# Tuning an antibody against a Streptomyces winged helix-turn-helix protein

The target is a winged helix-turn-helix domain-containing protein from Streptomyces, possibly just one domain of it. The binder is an antibody Fv.

Target: MQETVRRPGRPRDPRVIARDETIYQLIADGRRTRSELAACTGLDRTAVQLSCQRLHRAGRIRQCLVNGSVSWSVADGTPCP

Starting design: VH: QVQLVQSGAEVKKPGSSVKVSCKASGGSITSFATSWVRQAPGQGLEWMGWIVLFLGYTNYAQKFQGRVIITADESSNTAYMELNSLKSEDTAVYYCAKQDLPFPRPGSRKSITGLDIWGQGTMVTVSS VL: DIVLTQTPLSLPVSLGDQASISCRSSQSVNLSDGLNPLHWYLQKPGQSPKLLIYKISNRFSGVPDRFSGSGSGTDFTLKISRVEAEDLGVYFCSQRDSNSKITFGAGTKLELK

Structure prediction before any mutation:
């Protein structure tokens, strides 16, 4: 961890950056739940959750309630699916 | 076409460690997941874990958690599986196998999500 | 954890017979868009396993059309319409769970009577 404009050194492990971007693209393509994201990527649920938390903190994705369950969507201002 | 070639057979004593290599050709190990699967004599297949080097991610079967270390080296295009604290019941053939990654891509196509390419296997014998 | 139960464990056949192998999963795998699909492998004596059927019903490259896979939910079947000598060996089903860990069935040995 560290920081630059907001934290030094943008220098996240490039592989973690790739992981987060992969998760983001899956969400943008319609994958919504932690289980779906895990199954699609092969990451475990904890790793998916950590990626989602980073993306959420960065304002790129948001949570939606679908049938009482939490799912992820791109944070673009459109209604939840 | 990807091919996987594994290191040669090994004979080990109980309590020691083994590190099996799996060299890829015809494709980069950063483009797919590499699984390790073992098979004791006369027994079935047992998944040990995998590495996705591009994502910096490893996942291990619970049975092997704490004893197995799966790594990969992009510059040599080689994956490794290290099993520590060997016991006689670890006597098995150890396979590496390629697993297609179902990631979204521009022009995304049907992905094979099974273990489609296998190494030739490495016999590891653990005996006193 | 997913448990895959294969039946039978041994299947004696004559060449030309139809063969049917069952794989039952302890968890439903019918997620949207085919995630966590079921796969079949054949291991011939002295060889590495080879992918045979992926995602329940898709034949892998080079697999003859006498092999077919089917099923949904927790029940899956591999069929061989006319067994040939090259089909003898051990068949394994496999599945990836929601935590992306792979499980194999115990295997079904297809062997001559």
């Amino acid at each position: 961890m560290q920081e630059t404009v907001r934290r030094p050194g943008r220098p996240r492990d490039p592989r973690v950056i790739a992981r987060d971007e992969t998760i983001y693209q899956l969400i943008a393509d319609g994958r919504r739940t932690r289980s779906e994201l895990a199954a699609c990527t092969g990451l475990d649920r904890t790793a998916v959750q950590l990626s989602c938390q980073r993306l959420h903190r960065a304002g790129r994705i948001r949570q939606c309630l679908v049938n009482g369950s939490v799912s992820w969507s791109v944070a673009d201002g459109t209604p939840c699916p | 076409q990807v091919q996987l070639v594994q290191s040669g057979a090994e004979v080990k004593k109980p309590g020691s460690s083994v590190k099996v290599s799996c060299k890829a050709s015809g494709g980069s190990i950063t483009s797919f997941a590499t699984s390790w699967v073992r098979q004791a004599p006369g027994q079935g297949l047992e998944w040990m874990g995998w590495i996705v080097l591009f994502l910096g991610y490893t996942n291990y079967a619970q049975k092997f958690q704490g004893r197995v270390i799966i790594t990969a080296d992009e510059s040599s295009n080689t994956a490794y599986m290290e099993l520590n604290s060997l016991k006689s019941e670890d006597t098995a053939v150890y396979y590496c196998a390629k697993q297609d990654l179902p990631f979204p891509r521009p022009g995304s196509r049907k992905s094979i999500t099974g273990l489609d390419i296998w190494g030739q296997g490495t016999m590891v014998t653990v005996s006193s | 954890d997913i448990v895959l139960t294969q039946t039978p464990l041994s299947l004696p056949v004559s060449l030309g017979d139809q063969a049917s192998i069952s794989c039952r999963s302890s968890q439903s795998v019918n997620l949207s868009d085919g995630l966590n699909p079921l796969h079949w492998y054949l291991q011939k004596p002295g060889q590495s396993p080879k992918l045979l059927i992926y995602k329940i019903s898709n034949r892998f490259s080079g697999v003859p059309d006498r092999f077919s896979g089917s099923g949904s939910g927790t029940d899956f079947t591999l069929k061989i319409s006319r067994v040939e000598a090259e089909d003898l060996g051990v068949y394994f089903c496999s599945q990836r769970d929601s935590n992306s860990k792979i499980t194999f069935g115990a295997g079904t040995k297809l062997e001559l009577k």

The site spans helical residues around R19 and E36, the G42–D44 loop, and the helix beyond it, which carries R45. Antibody residues are prefixed H: (heavy) or L: (light), target residues have no prefix, and numbering is sequential along each chain.

All structures and binding outcomes here are computed, not measured. Each mutant is compared with the parent sequence, the best design so far.

## H:F54W, H:P102K, L:S98E and L:S100L

As far as predicted binding goes, these substitutions are detrimental. Originally, H:F54 rests on A18, H:P102 rests on C40, L:S98 hydrogen-bonds to R45, and L:S100 bonds to the backbone of A38, G42 and L43. The mutant has no reliable pose, but leucine's lack of a hydroxyl is one plausible problem.

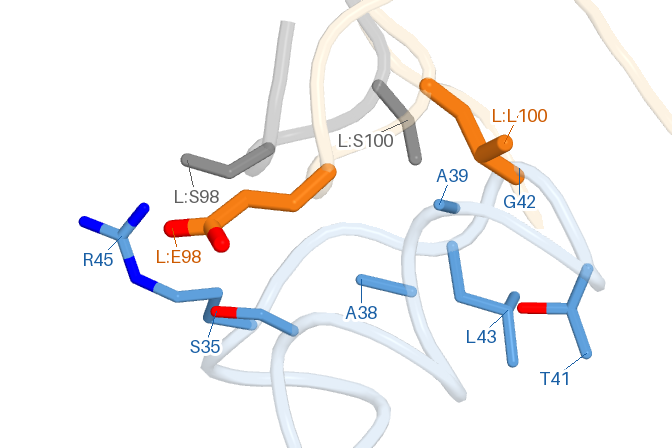
L:S100L and L:S98E overlaid near A38, G42, L43 and R45, with old side chains gray, new ones orange and target residues blue. Only one of the repeated predictions is pictured each time, with dashes for its possible hydrogen bonds; the text counts only contacts that most of the models share.

## H:G56L, H:Y57D, H:P102S and L:S98I

The model says this set weakens the interface. In CDR-H2, the H:G56 backbone bonds to R19, while H:Y57 lies against L43, D44 and A47 and hydrogen-bonds to D44. Aspartate might be repelled by D44, though the mutant's placement is uncertain.

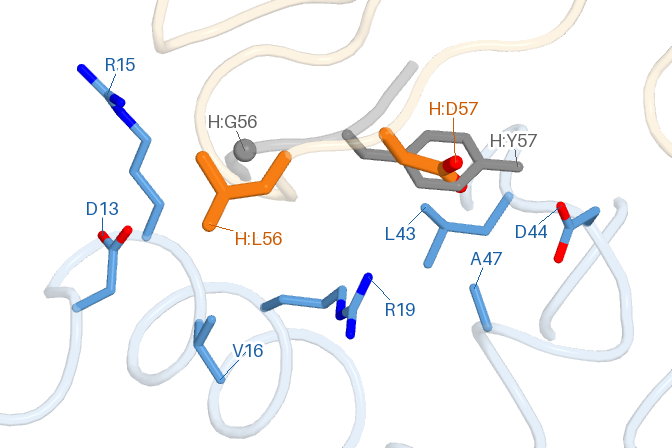
H:Y57D and H:G56L near R19, L43 and D44.

## H:F54E and L:S100L

Once this pair is in, the binder is expected to grip more loosely than the parent. No clear pose emerges. Glutamate is a poor substitute for a ring against nonpolar A18, and leucine may crowd the loop at G42.

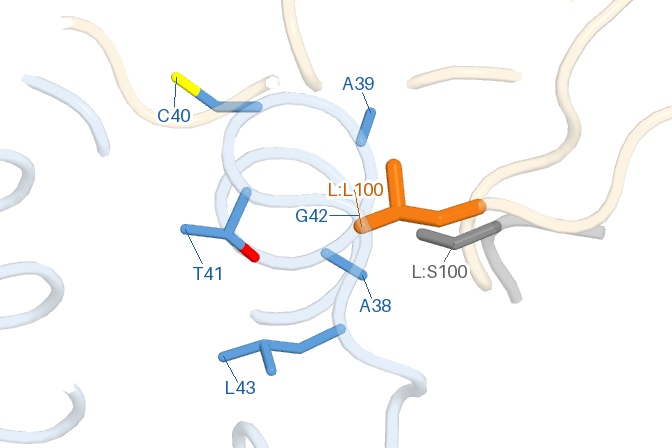
L:S100L overlaid near A38, G42 and L43.

## H:L55Q and H:Y57F

For predicted binding, H:L55Q with H:Y57F is harmful. The parent's H:L55 nestles against A18, R19 and L43. Glutamine makes that spot polar, and phenylalanine drops the tyrosine hydroxyl. Either could matter, and the model cannot settle on a pose.

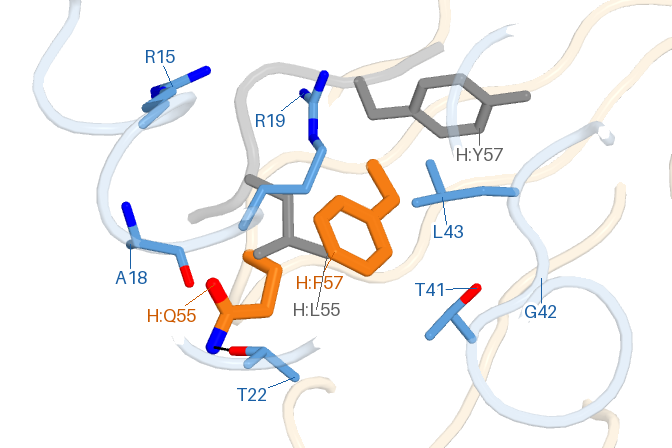
H:L55Q and H:Y57F near A18, R19 and L43.

## H:T30R, H:S111I, L:N30D and L:N99D

The model says these four strengthen the interface, and the mutant becomes the parent. In CDR-L3, L:D99 keeps the asparagine's contacts with D44 and R45 and adds a salt bridge to the positively charged R45. In CDR-H3, H:I111 reaches C40, where serine had no stable contact.

Neither position 30 holds onto the target. Elsewhere, L:S98 settles against R45, while H:F103 leaves T41 and H:P104 leaves L26.

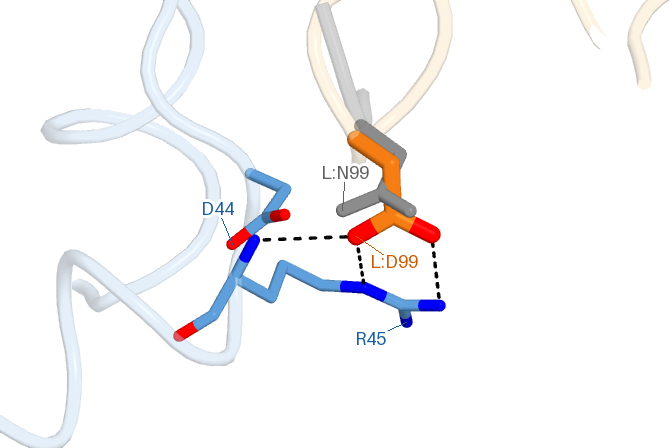
L:N99D beside D44 and R45.

## H:G56K and H:L101I

With these in place, the predicted grip loosens, and the pose is unresolved. Lysine brings positive charge near R19, and isoleucine reshapes the side chain touching T41. Either may be responsible.

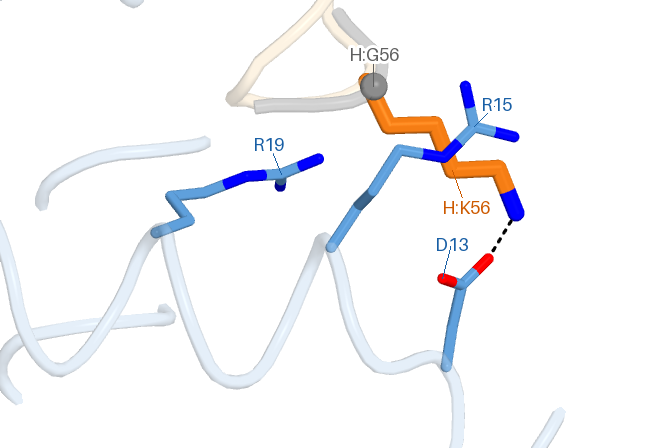
H:G56K near R15 and R19.

## H:I111S and L:D99N

In terms of modelled binding, reverting these two positions is detrimental. Position H:111 lets go of C40 and the R45 salt bridge disappears, although L:L35 gains contact with C40 and H:Y57 with D44. This supports keeping the isoleucine and aspartate as a pair, without showing which matters more.

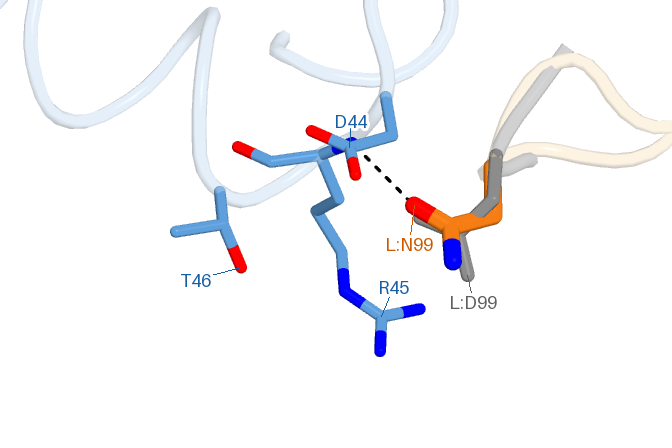
L:D99N beside D44 and R45.

## H:Y57L, H:F103W, H:S108M and H:I111V

The model says this combination greatly weakens the interface and leaves no dependable pose. Leucine cannot supply tyrosine's side-chain hydrogen bonding, and valine may fall short of C40. The other two positions have little or no target contact in the parent.

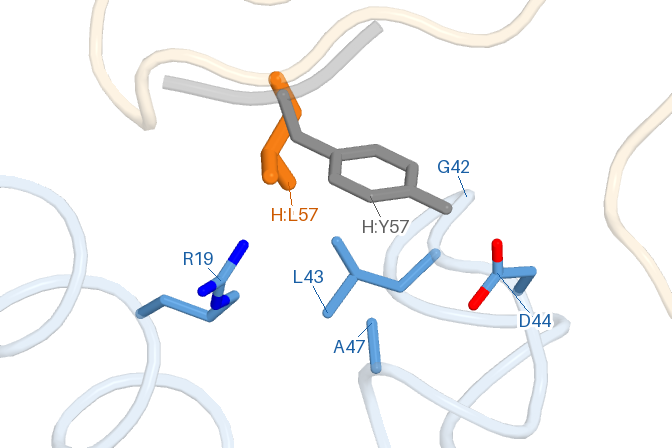
H:Y57L near L43, D44 and A47.

## H:L53D and H:F103H

Once both are made, the binder is predicted to grip about as tightly as the parent, which is retained. Position H:53 only grazes R15 with either side chain, so the new charge forms no salt bridge. Neither version of H:103 makes a lasting contact.

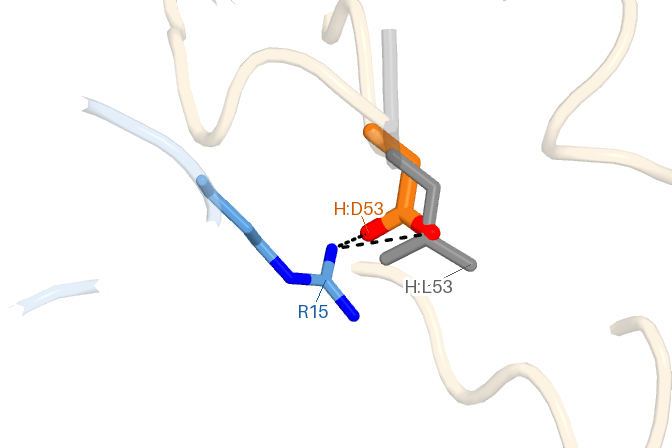
H:L53D beside R15.

## H:Y57K, L:D33S, L:D99F and L:K101N

Where predicted binding is concerned, these are severely detrimental. They remove the tyrosine at D44 and the acids in two salt bridges, L:D33 with R32 and L:D99 with R45. L:K101 has no regular partner on the target. Without a trustworthy pose, lost charge pairing is only a likely contributor.

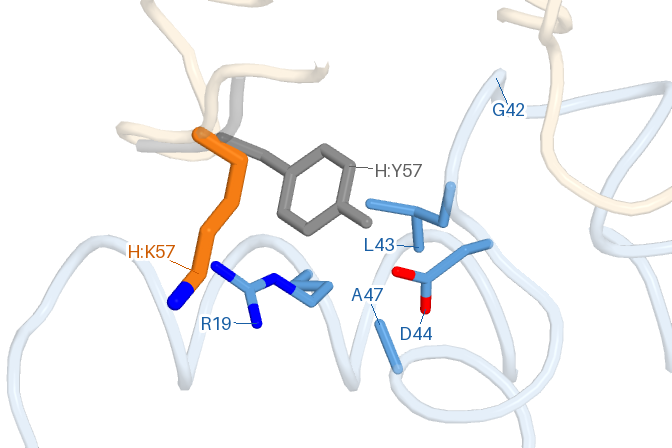
H:Y57K overlaid near R19, L43 and D44.

## H:N59H and H:F103N

The model says this pair weakens the interface. H:H59 presses on D44 where asparagine merely brushed G42, and H:103 stays unengaged. H:G107 gains a backbone hydrogen bond to D29, while L:S32 loses one to E36. These trades don't clearly explain the decline.

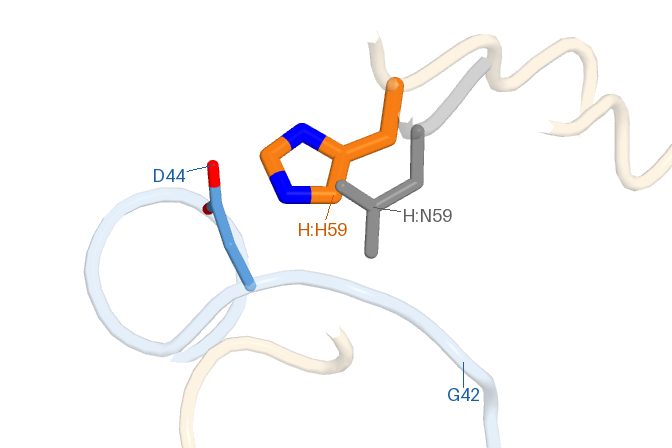
H:N59H near G42 and D44.

## H:Y57R and H:I111Y

After these substitutions, the expected grip is far looser, with no convincing pose. Arginine could pair with D44 in principle, but it gives up the ring and sits near positive R19. Tyrosine may also be too bulky beside C40.

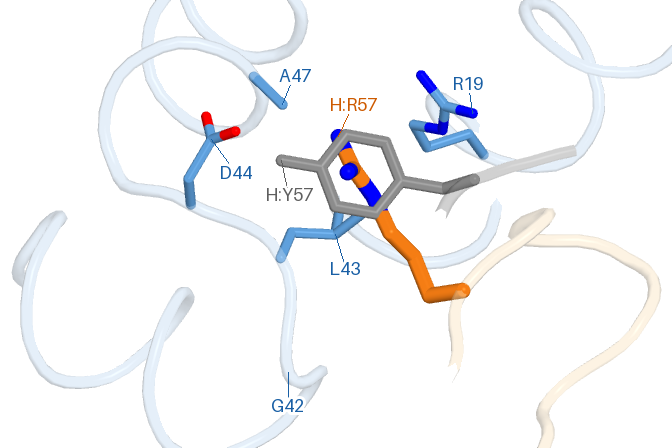
H:Y57R near R19, L43 and D44.

## H:P104L and H:P106H

For computed binding, these two are highly beneficial, giving a new parent. Neither new side chain steadily touches the target, and the old prolines did little more than skim Q25 through H:P106.

The gains are next door, where H:L101 meets G42 and H:F103 meets L26 and T41. Proline restricts the backbone, so replacing it may let CDR-H3 settle better. That apparently outweighs losing the H:W50 hydrogen bond to G42 and some CDR-L1 contact with E36.

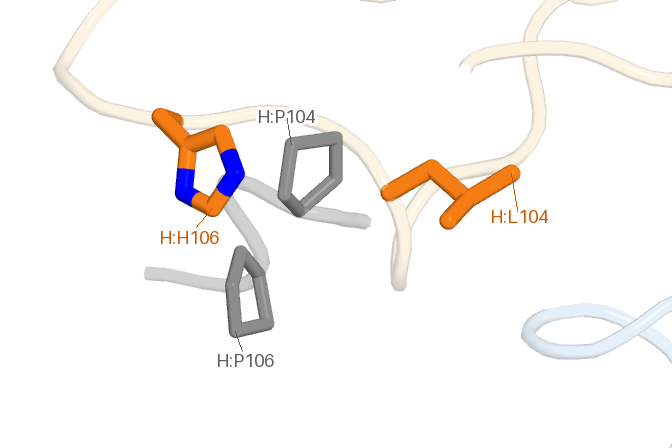
H:P104L and H:P106H, with no target residue close enough to draw.

## H:L55Y, H:L101N, L:S32N and L:S100Y

The model says these sharply weaken the interface, and it finds no credible pose. Tyrosines may overfill the spaces at H:55, against R19 and L43, and L:100, against G42. The asparagines alter a nonpolar contact with T41 and G42 and a hydrogen-bonding partner of E36.

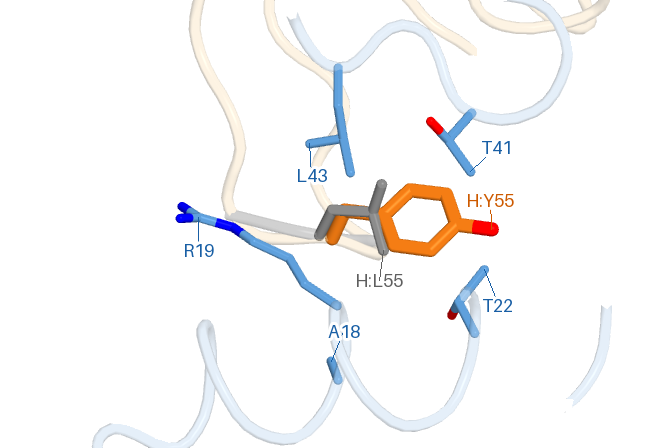
H:L55Y overlaid near R19, T22 and L43.

## H:Y57W, H:P102G, L:L31G and L:S98D

Once these are introduced, the predicted grip slackens. The pose shifts, and tryptophan still covers R19, L43 and D44 but trades the D44 hydrogen bonds for one to the G42 backbone.

The glycines give up most contact with C40 and A39, and L:D98 touches R45 without forming a salt bridge. H:L101 also leaves T41 and G42, while H:R109 approaches the like-charged R32. Several small losses probably add up.

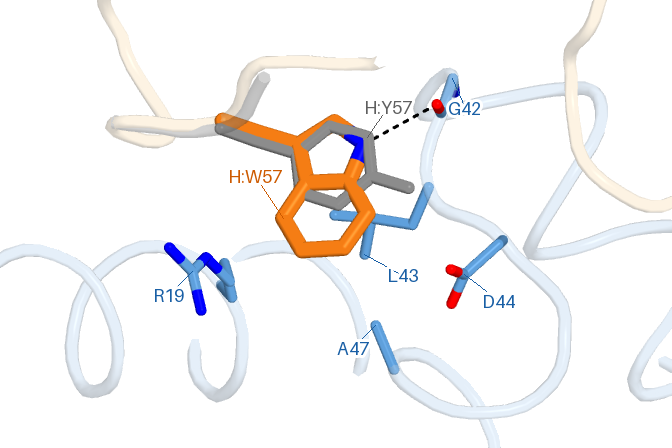
H:Y57W near R19, G42, L43 and D44.

## H:F54Y and H:Y57D

As far as predicted binding goes, this pair is very damaging, leaving the pose undetermined. H:F54 only skims A18 and T22, so the likelier cause is replacing the well-connected H:Y57 with an acid beside D44.

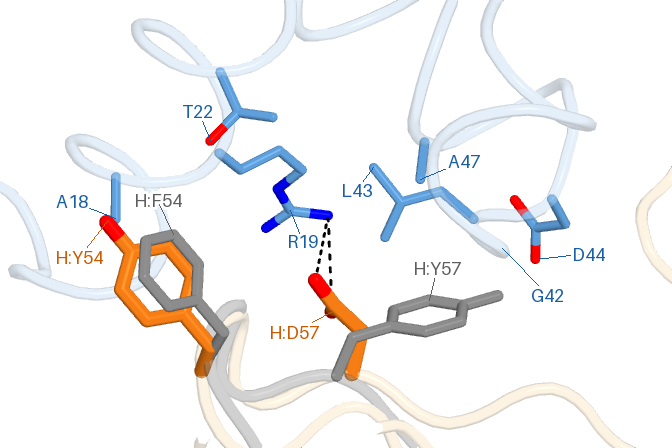
H:F54Y and H:Y57D near A18, T22, L43 and D44.

## H:H106P and L:S32P

The model says these prolines strengthen the interface, so both carry forward. L:P32 in CDR-L1 loses serine's hydrogen bond but still leans on E36, perhaps stiffening its loop. H:F103 adds contact with C40.

The restored H:P106 stays off the target. Since the histidine appears dispensable, H:P104L may have driven the earlier gain, though it is never tested alone.

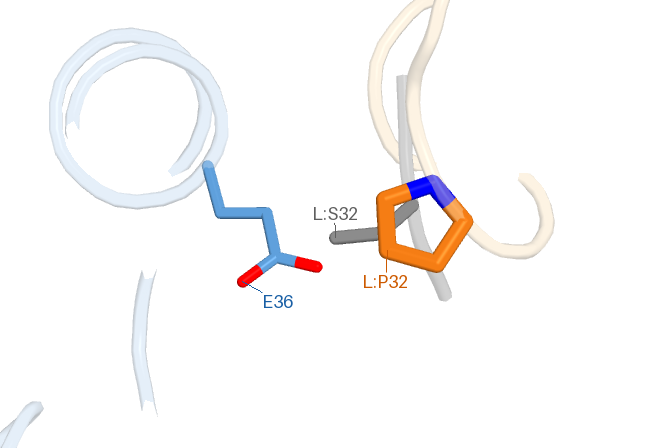
L:S32P beside E36.

## H:Y57E and L:D99E

With these glutamates, the binder is expected to grip far more loosely. No firm pose is found. H:E57 exchanges the ring for a charge that could repel D44, and L:E99 keeps its charge but may be too long for the fit against R45.

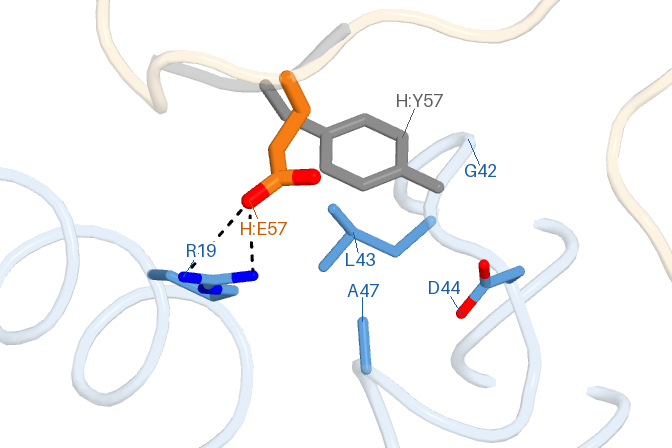
H:Y57E near R19, L43 and D44.

## The resulting design

The best design carries H:T30R, H:P104L, H:S111I, L:N30D, L:S32P and L:N99D. It is predicted to bind far better than the starting antibody, with a confidently modelled interface.

Final design: VH: QVQLVQSGAEVKKPGSSVKVSCKASGGSIRSFATSWVRQAPGQGLEWMGWIVLFLGYTNYAQKFQGRVIITADESSNTAYMELNSLKSEDTAVYYCAKQDLPFLRPGSRKIITGLDIWGQGTMVTVSS VL: DIVLTQTPLSLPVSLGDQASISCRSSQSVDLPDGLNPLHWYLQKPGQSPKLLIYKISNRFSGVPDRFSGSGSGTDFTLKISRVEAEDLGVYFCSQRDSDSKITFGAGTKLELK

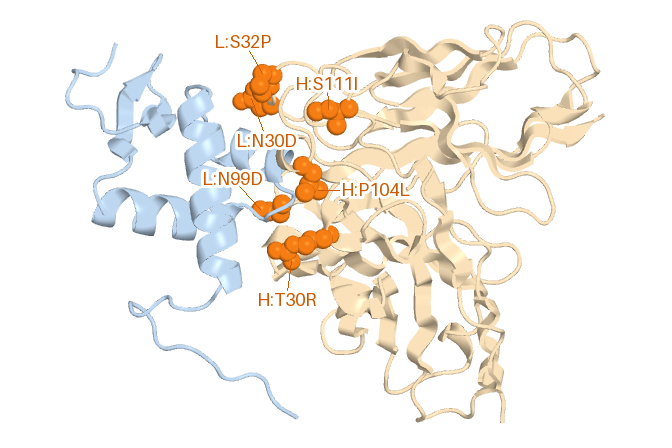
The final complex, with the target pale blue, the binder pale orange and side chains that differ from the start as orange spheres.

## What this target wants

The predictions favor surrounding the G42–D44 loop with tyrosine at H:57 for packing and hydrogen bonds, a small hydroxyl-bearing serine at L:100, and nonpolar H:W50 and H:L101. They favor leucine at H:55 and glycine at H:56, whose backbones bond to R19, and aspartate at L:99 to pair with R45.

Along the helices, they favor nonpolar surfaces: H:P102 against C40, H:F103 across T22, L26, C40 and T41, and L:L31, L:P32 and L:L35 around E36. Leucine at H:104 and isoleucine at H:111 belong to the favored combination, though neither is a steady contact in the final model.

The predictions argue against replacing H:Y57, adding bulk at H:56 or L:100, and removing the charge at L:99. Every mutant changes several positions, so these preferences are inferences from combinations.